How does a binder grip a surface made largely of loops and short strands? This site on the methylated-DNA--[protein]-cysteine S-methyltransferase of Methylophilus is rich in proline, leucine and phenylalanine. Such nonpolar side chains gain from being shielded from water, but any polar backbone group buried alongside them needs a hydrogen-bond partner.

Target sequence: MKSLHDELDALVPAPFGFVGVRSDETGEVLQFLLHALPLKANPNPRAQVVADQVAAYLENPRIAWQPIQSSRGTAFQQRVWQAMRTIPVGETWTYSQLAAAVGSGPRAVANACGANPLPLFNPCHRIVASNGLGGFMQGIAGGLEIKRWLLAHEQRSQ

The starting binder, an 85-residue helical miniprotein: MSRRERAERRAQRILERIRERHPDAIYRVFVRAARRGPEVVELGDEEAFDADLAAAFRRNGIALPEDTLRDILALLRAIFARRRR

Modelled complex:
């Protein structure tokens, strides 16, 4: 039986800290936590397969992601997350461009970006405001530093 | 809170300070720990984990007092070399 309180199902080192992977009892990956503390992890083979893709991305952002099954989110949120996956590594869209891609407005897509359970795989760091970075990770402390790092990581050594 | 838990929290704070000052170096140590941990769990050789990671700290230019290093290695084992339940 899995506990959702204090344990992660995998933990991946990152230059900005750790990326935590949480899954449910069926093995469906529920969430990546980009600012995870070095908490105890109760290793889970299914979560580790997904965590290995996170680790590969941190080594080389141009990996080909394997699909990650996720039933989380509304149909609209899933459309927004799917659309952001089409943005190439090293490129960015504005919130207005993302909104146009899904037939919606910038505020609605920004809310969907904030609800993204699988950052990196759904590359919400590639969505920026017209006048700056915009938000990331719902404004948690250190979030914009992580966003900057991810964008720089994708620009290095093409 | 137990003596072990206090030592863990102190080691955790020291690691966070190292990360602030040497982010790339400590990241490489953590990557090594993450790769090494499953092998140690399978073989049960905690001494090999500790020796390898101590060398990794040295290779990456992170000098630590011996007692501090010991506490940090114990924390890294708890994070990365833990047997699955």
């Amino acid at each position: 039986m899995k506990s959702l309180h204090d344990e992660l199902d995998a933990l991946v080192p990152a230059p900005f800290g750790f990326v935590g992977v949480r899954s449910d009892e069926t093995g469906e990956v529920l969430q990546f936590l980009l600012h995870a503390l070095p908490l105890k992890a109760n290793p889970n083979p299914r979560a580790q397969v997904v965590a290995d893709q996170v680790a590969a991305y941190l080594e080389n952002p141009r990996i080909a992601w394997q699909p990650i099954q996720s039933s989380r989110g509304t149909a609209f949120q899933q459309r927004v997350w799917q659309a952001m996956r089409t943005i190439p590594v090293g490129e960015t869209w504005t919130y207005s461009q993302l909104a146009a891609a899904v037939g919606s407005g910038p505020r609605a897509v920004a809310n969907a970006c904030g609800a993204n359970p699988l950052p990196l795989f759904n590359p919400c760091h590639r969505i920026v405001a017209s006048n700056g970075l915009g938000g990331f990770m719902q404004g948690i402390a250190g979030g914009l530093e992580i966003k900057r790092w991810l964008l720089a990581h994708e620009q290095r050594s093409q | 809170m137990s003596r072990r838990e206090r030592a863990e929290r102190r080691a955790q704070r020291i690691l966070e300070r190292i990360r602030e000052r040497h982010p790339d170096a400590i990241y490489r140590v953590f990557v090594r720990a993450a790769r090494r941990g499953p092998e140690v769990v399978e073989l049960g050789d905690e001494e090999a984990f500790d020796a390898d990671l101590a060398a990794a700290f040295r290779r990456n230019g992170i000098a630590l007092p011996e007692d501090t290093l010991r506490d940090i290695l114990a924390l890294l084992r708890a994070i990365f070399a833990r047997r699955r339940r």

Every structure and outcome described here is computed rather than measured. Each variant is made from the working design, the best so far, and compared with it. Residues belong to the binder unless assigned to the target.

## Variant 1: helix 4

A78W/I79V enlarges one side chain and trims its neighbor. The starting design has no reliable placement on the target, so neither old residue has assignable contacts. The pair is predicted to leave binding about unchanged. Placement remains uncertain, and the starting design stays.

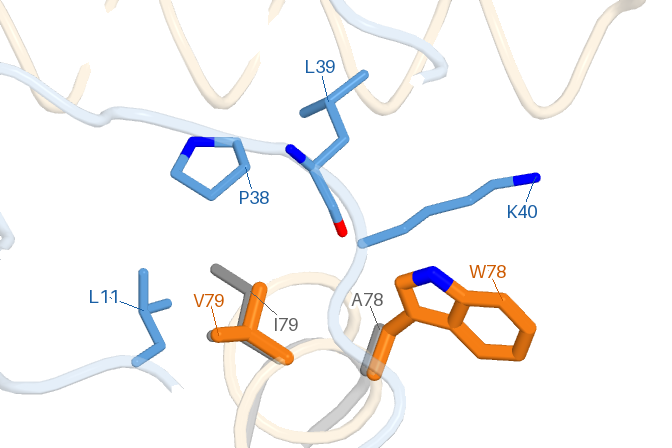
A78W/I79V near target Leu11, Pro38, Leu39 and Lys40, with old side chains gray, new ones orange and target residues blue. The close-ups each come from a single predicted structure, whose polar contacts are dashed; the text counts only contacts that most of the models share.

## Variant 2: adding positions 18 and 41

I18V/V41S/A78W/I79V repeats that pair with mutations in helix 1 and a loop, again with no known prior contacts. This set is predicted to boost binding and becomes the working design.

Trp78 now rests against target Lys40, and Val79 against target Pro38. Val18 and Ser41 make no consistent contact, yet they alone distinguish this variant from the first, so one or both may act through the binder's fold.

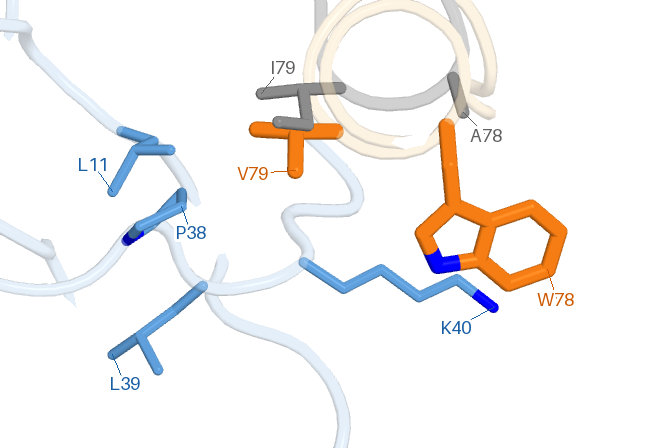
A78W/I79V with target Leu11, Pro38, Leu39 and Lys40.

## Variant 3: helices 2 and 3

F30V/L53I shrinks Phe30, which lies against target Pro13 and Phe18, and alters Leu53, outside the interface. Affinity is expected to fall sharply, and the variant is dropped. No dependable complex emerges, and either mutation, or their combination, could be responsible.

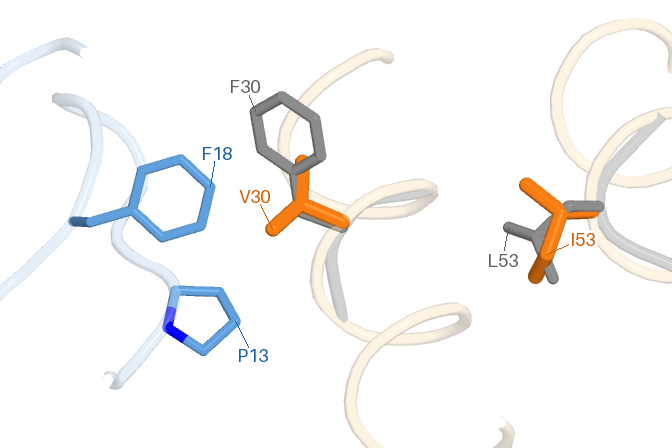
F30V/L53I overlaid on the working design's pose, with target Pro13 and Phe18.

## Variant 4: both ends of the chain

In Q12F/R19S/V79Y/R82E, the old Gln12 grazes target Leu37 and Pro38, Arg19 hydrogen-bonds to the backbone of target Ala36, Val79 meets target Pro38, and Arg82 has no regular partner. The set is predicted to be very harmful and is discarded. The binder loses its defined position, perhaps through the missing hydrogen bond or crowding by Tyr79.

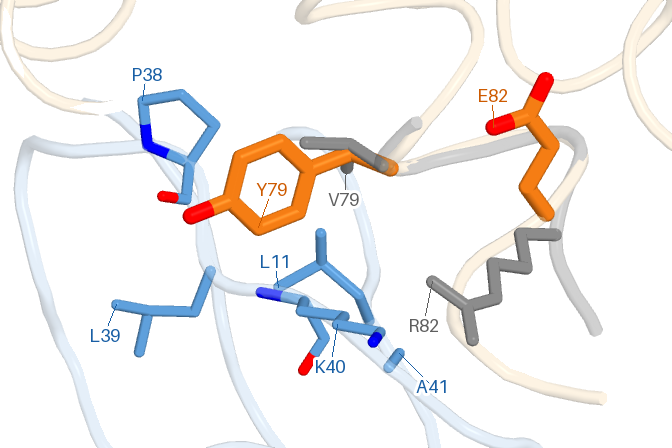
V79Y/R82E overlaid on the working design's pose, near target Leu11 and Pro38 through Ala41.

## Variant 5: positions 16, 34, 80 and 83

E16G/A34L/F80D/R83N replaces Phe80, which covers target Leu11, Pro13 and Phe18, and Ala34, which touches target Pro13. Glu16 and Arg83 only brush target Leu37 and Pro43, respectively. These mutations are predicted to diminish binding and are not kept. Docking becomes uncertain. Placing aspartate against a nonpolar patch is a plausible cost, though it is not isolated here.

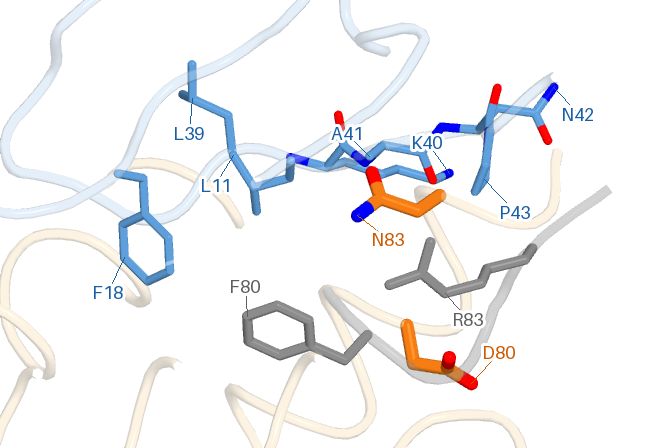
F80D/R83N overlaid on the working design's pose, with target residues including Leu11, Phe18 and Pro43.

## Variant 6: a charge and a hydroxyl

E16R/F80Y reverses a charge near target Leu37 and adds a hydroxyl to the ring covering target Leu11, Pro13 and Phe18. The pair is expected to reduce affinity, so the working design stands. No clear binding mode remains. Both replacements of Phe80 add polarity, which this patch may tolerate poorly, but both variants also lose Glu16.

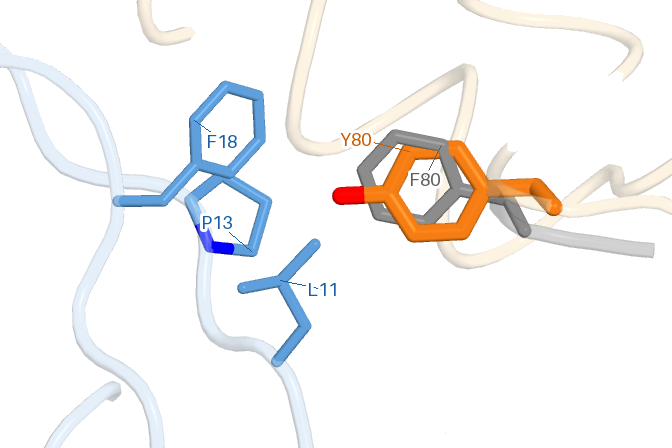
F80Y beside target Leu11, Pro13 and Phe18.

## Variant 7: within helix 2

I26L/F30V changes Ile26, which has no lasting target contact, and Phe30, on target Pro13 and Phe18. The combination is predicted to boost binding greatly and is carried forward.

Val30 keeps both partners, while Leu26 stays out of contact. The gains appear in helix 1: Gln12 hydrogen-bonds to the backbone of target Pro38, Leu15 reaches target Phe18, and Arg19 lies along target Phe16. A smaller residue 30 may let that helix approach. Since F30V also occurs in variant 3, any benefit seems to depend on the accompanying residues at 26 or 53.

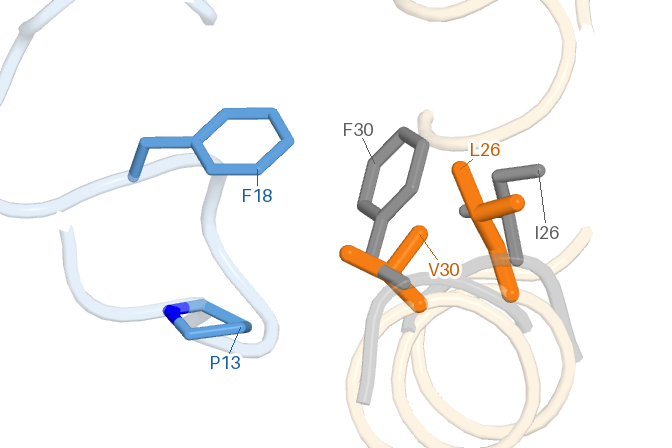
I26L/F30V with target Pro13 and Phe18.

## Variant 8: redistributing bulk

V30F/L75A restores the ring over target Pro13 and Phe18 and shortens Leu75, which skims target Pro38. A large predicted loss of affinity rules it out.

The binder shifts. Phe30 keeps the same partners, Ala75 meets target Leu39, Val79 reaches target Leu11, and Trp78 hydrogen-bonds to the backbone of target Ala41. However, Gln12 leaves target Pro38 and Leu15 leaves target Phe18. The new contacts apparently cannot compensate.

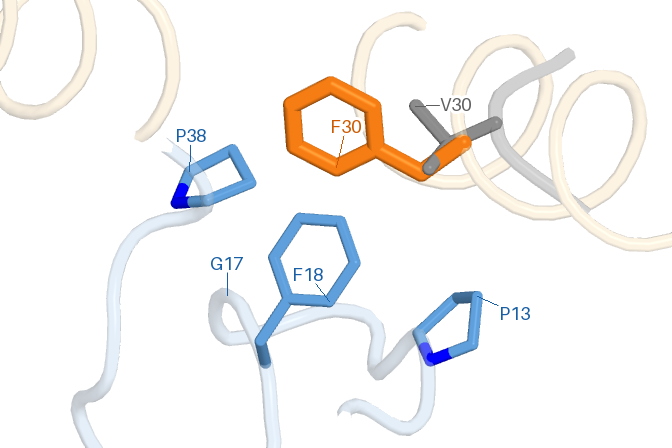
V30F among target Pro13, Gly17, Phe18 and Pro38.

## Variant 9: rearranging aromatics

Before L15W/Y27V/A34W/L75I, Leu15 contacts target Phe18, Ala34 target Pro13, and Leu75, faintly, target Pro38. Tyr27 spans target Pro13, Ala14 and Pro15 and hydrogen-bonds to target Glu59. The variant is predicted to be severely harmful and is set aside. It cannot be placed reliably. Valine lacks tyrosine's reach and hydroxyl, and the tryptophans may overfill their spaces.

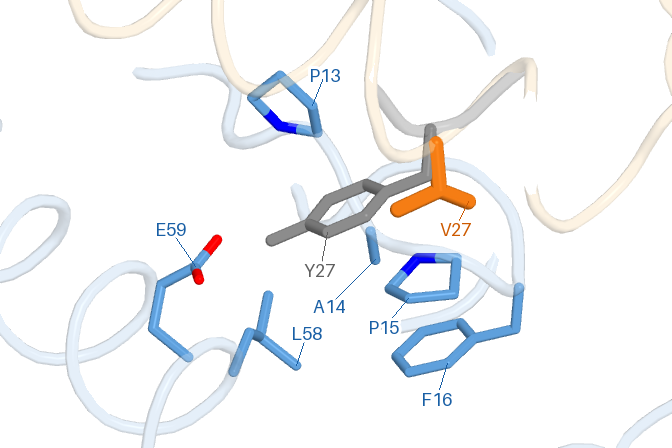
Y27V overlaid on the working design's pose, with target Pro13 through Phe16, Leu58 and Glu59.

## Variant 10: two valines

V31K/V79E puts charges where Val31 touches target Pro13 and Val79 touches target Pro38 and Leu39. This is expected to reduce affinity greatly and is not adopted. The model finds no convincing arrangement, probably because charged groups give up water at these nonpolar surfaces for little return.

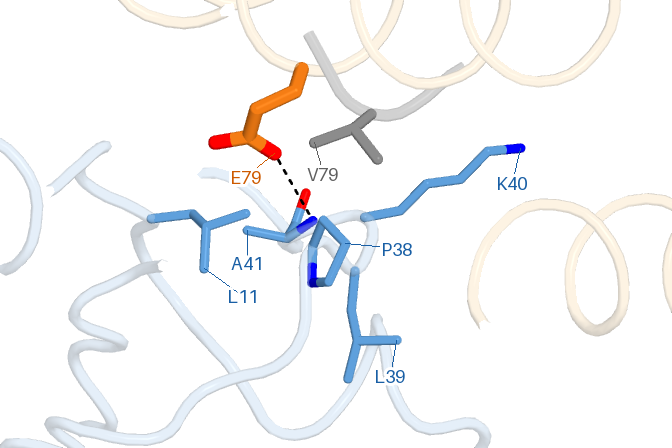
V79E near target Leu11 and Pro38 through Ala41.

## Variant 11: small polar side chains

I14T/E42S replaces two residues without persistent target contacts. The pair is predicted to be helpful and joins the working design. Neither new residue engages the target, while Arg19 loses contact with target Gly17 and Trp78 with target Leu39. The contacts do not explain the gain.

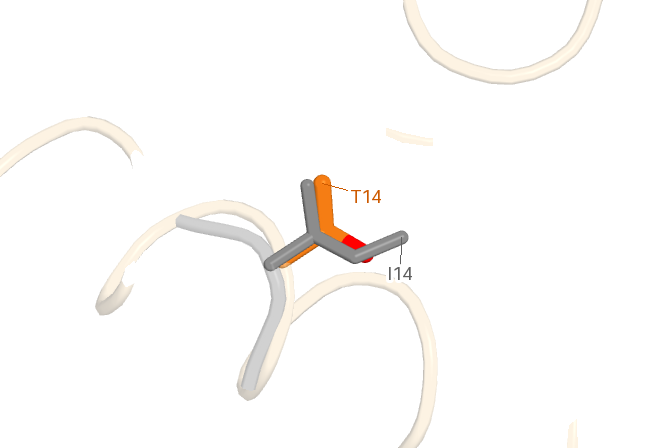
I14T, with no target residue close enough to draw.

## Variant 12: positions 12 and 78

Q12L/W78A changes Gln12, hydrogen-bonded to target Pro38, and Trp78, which leans on target Lys40 and forms a backbone hydrogen bond with it. Predicted binding diminishes steeply, and both mutations are rejected.

Leu12 still touches target Pro38, but its side chain cannot hydrogen-bond. Ala78 disengages, Leu15 leaves target Phe18, and Ala81 loses its backbone hydrogen bond to target Lys40. One or both original residues may therefore steady neighboring contacts.

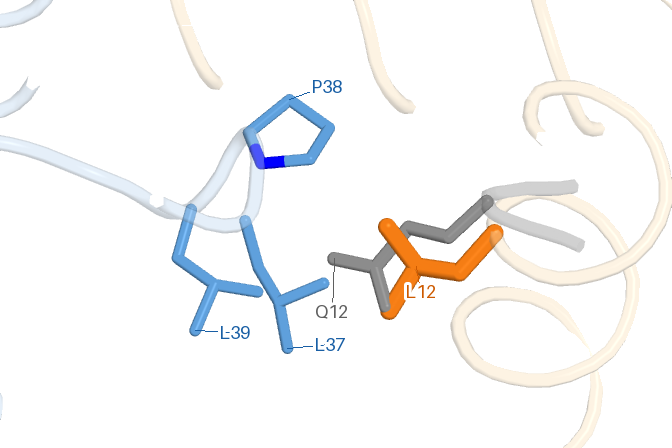
Q12L beside target Leu37, Pro38 and Leu39.

## Variant 13: larger nonpolar side chains

V30F/V79L enlarges Val30, on target Pro13 and Phe18, and Val79, on target Pro38 and Leu39. The change is predicted to be harmful, so the valines stay. Both positions keep their partners, but the Gln12 hydrogen bond and the Leu15 contact disappear, as in variant 8. This recurrence suggests that Phe30 holds helix 1 away.

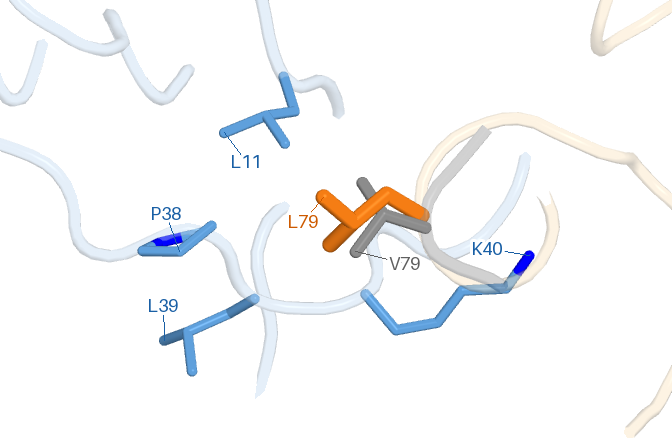
V79L with target Leu11, Pro38, Leu39 and Lys40.

## Variant 14: moving a tyrosine

Y27R/V79Y replaces Tyr27, which links target Pro13 through Pro15 with target Glu59, and Val79, on target Pro38 and Leu39. Much lower affinity is expected, and the working design is retained. No trustworthy placement results. Arginine may substitute poorly for the ring, and Tyr79, also present in variant 4, may be too large.

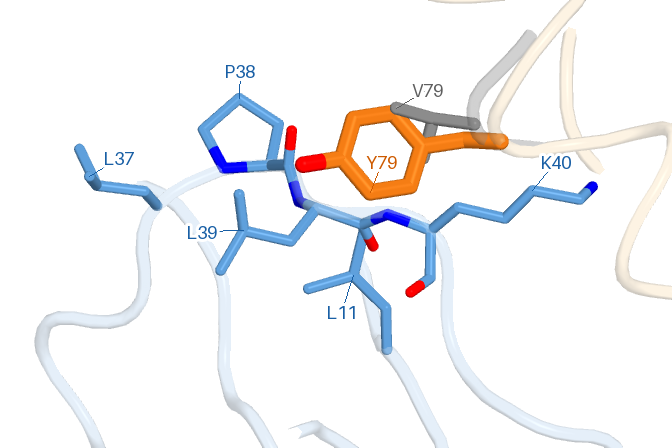
V79Y overlaid on the working design's pose, near target Leu11 and Leu37 through Lys40.

## Variant 15: a proline and the tail

P23G/R84Y alters Pro23, in slight contact with target Pro15, and Arg84, which has no stable partner. The pair is predicted to diminish binding drastically and is left out. The binder's position becomes undefined. The old contacts offer little explanation, although glycine might loosen helix 2.

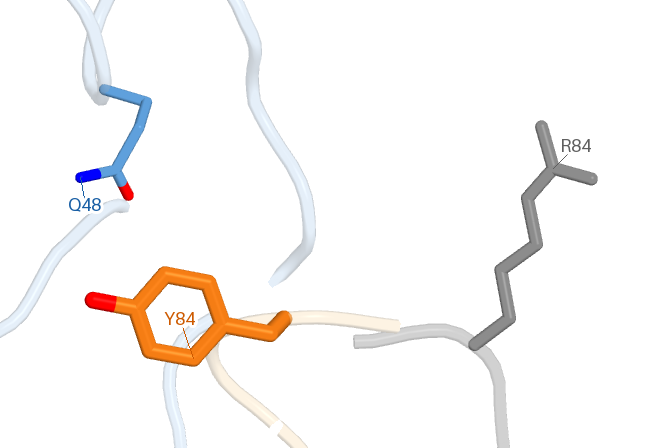
R84Y overlaid on the working design's pose, near target Gln48.

## What the target wants

The best design overall is variant 11, which carries I14T/I18V/I26L/F30V/V41S/E42S/A78W/I79V. It is predicted to bind far better than the start, with a confidently modelled interface.

Final sequence: MSRRERAERRAQRTLERVRERHPDALYRVVVRAARRGPEVSSLGDEEAFDADLAAAFRRNGIALPEDTLRDILALLRWVFARRRR

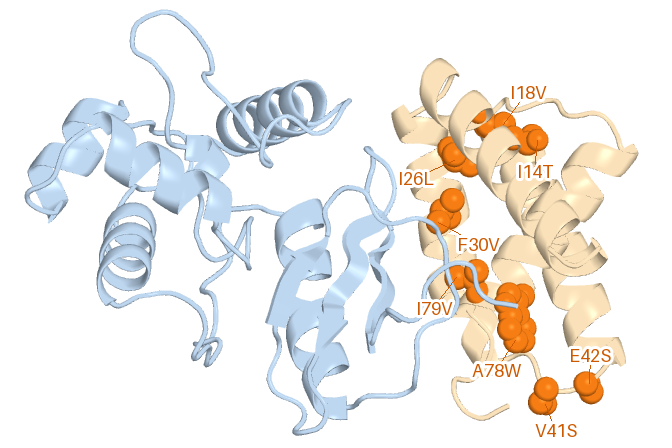
The final complex, with the target pale blue, the binder pale orange and side chains that differ from the start as orange spheres.

The predictions favor nonpolar cover for the target's Leu11, Pro13 and Phe18 patch, supplied by Phe80, Leu15 and the compact Val30 and Ala34. Beside it, Tyr27 lays a ring across target Pro13 through Pro15 and hydrogen-bonds to target Glu59. Val79 fits target Pro38 and Leu39, while the broad Trp78 rests on target Lys40.

They also favor hydrogen bonds along the loops: from Gln12 and Arg19 to the backbones of target Pro38 and Phe16, and from the backbone at positions 78 and 81 to target Lys40.

Changes to avoid, as judged from combined mutations, include polarity at 80, charge at 31 or 79, extra bulk at 15, 30, 34 or 79, and removal of the rings at 27 and 78. Positions outside the interface also deserve attention, since every predicted improvement includes a mutation at one.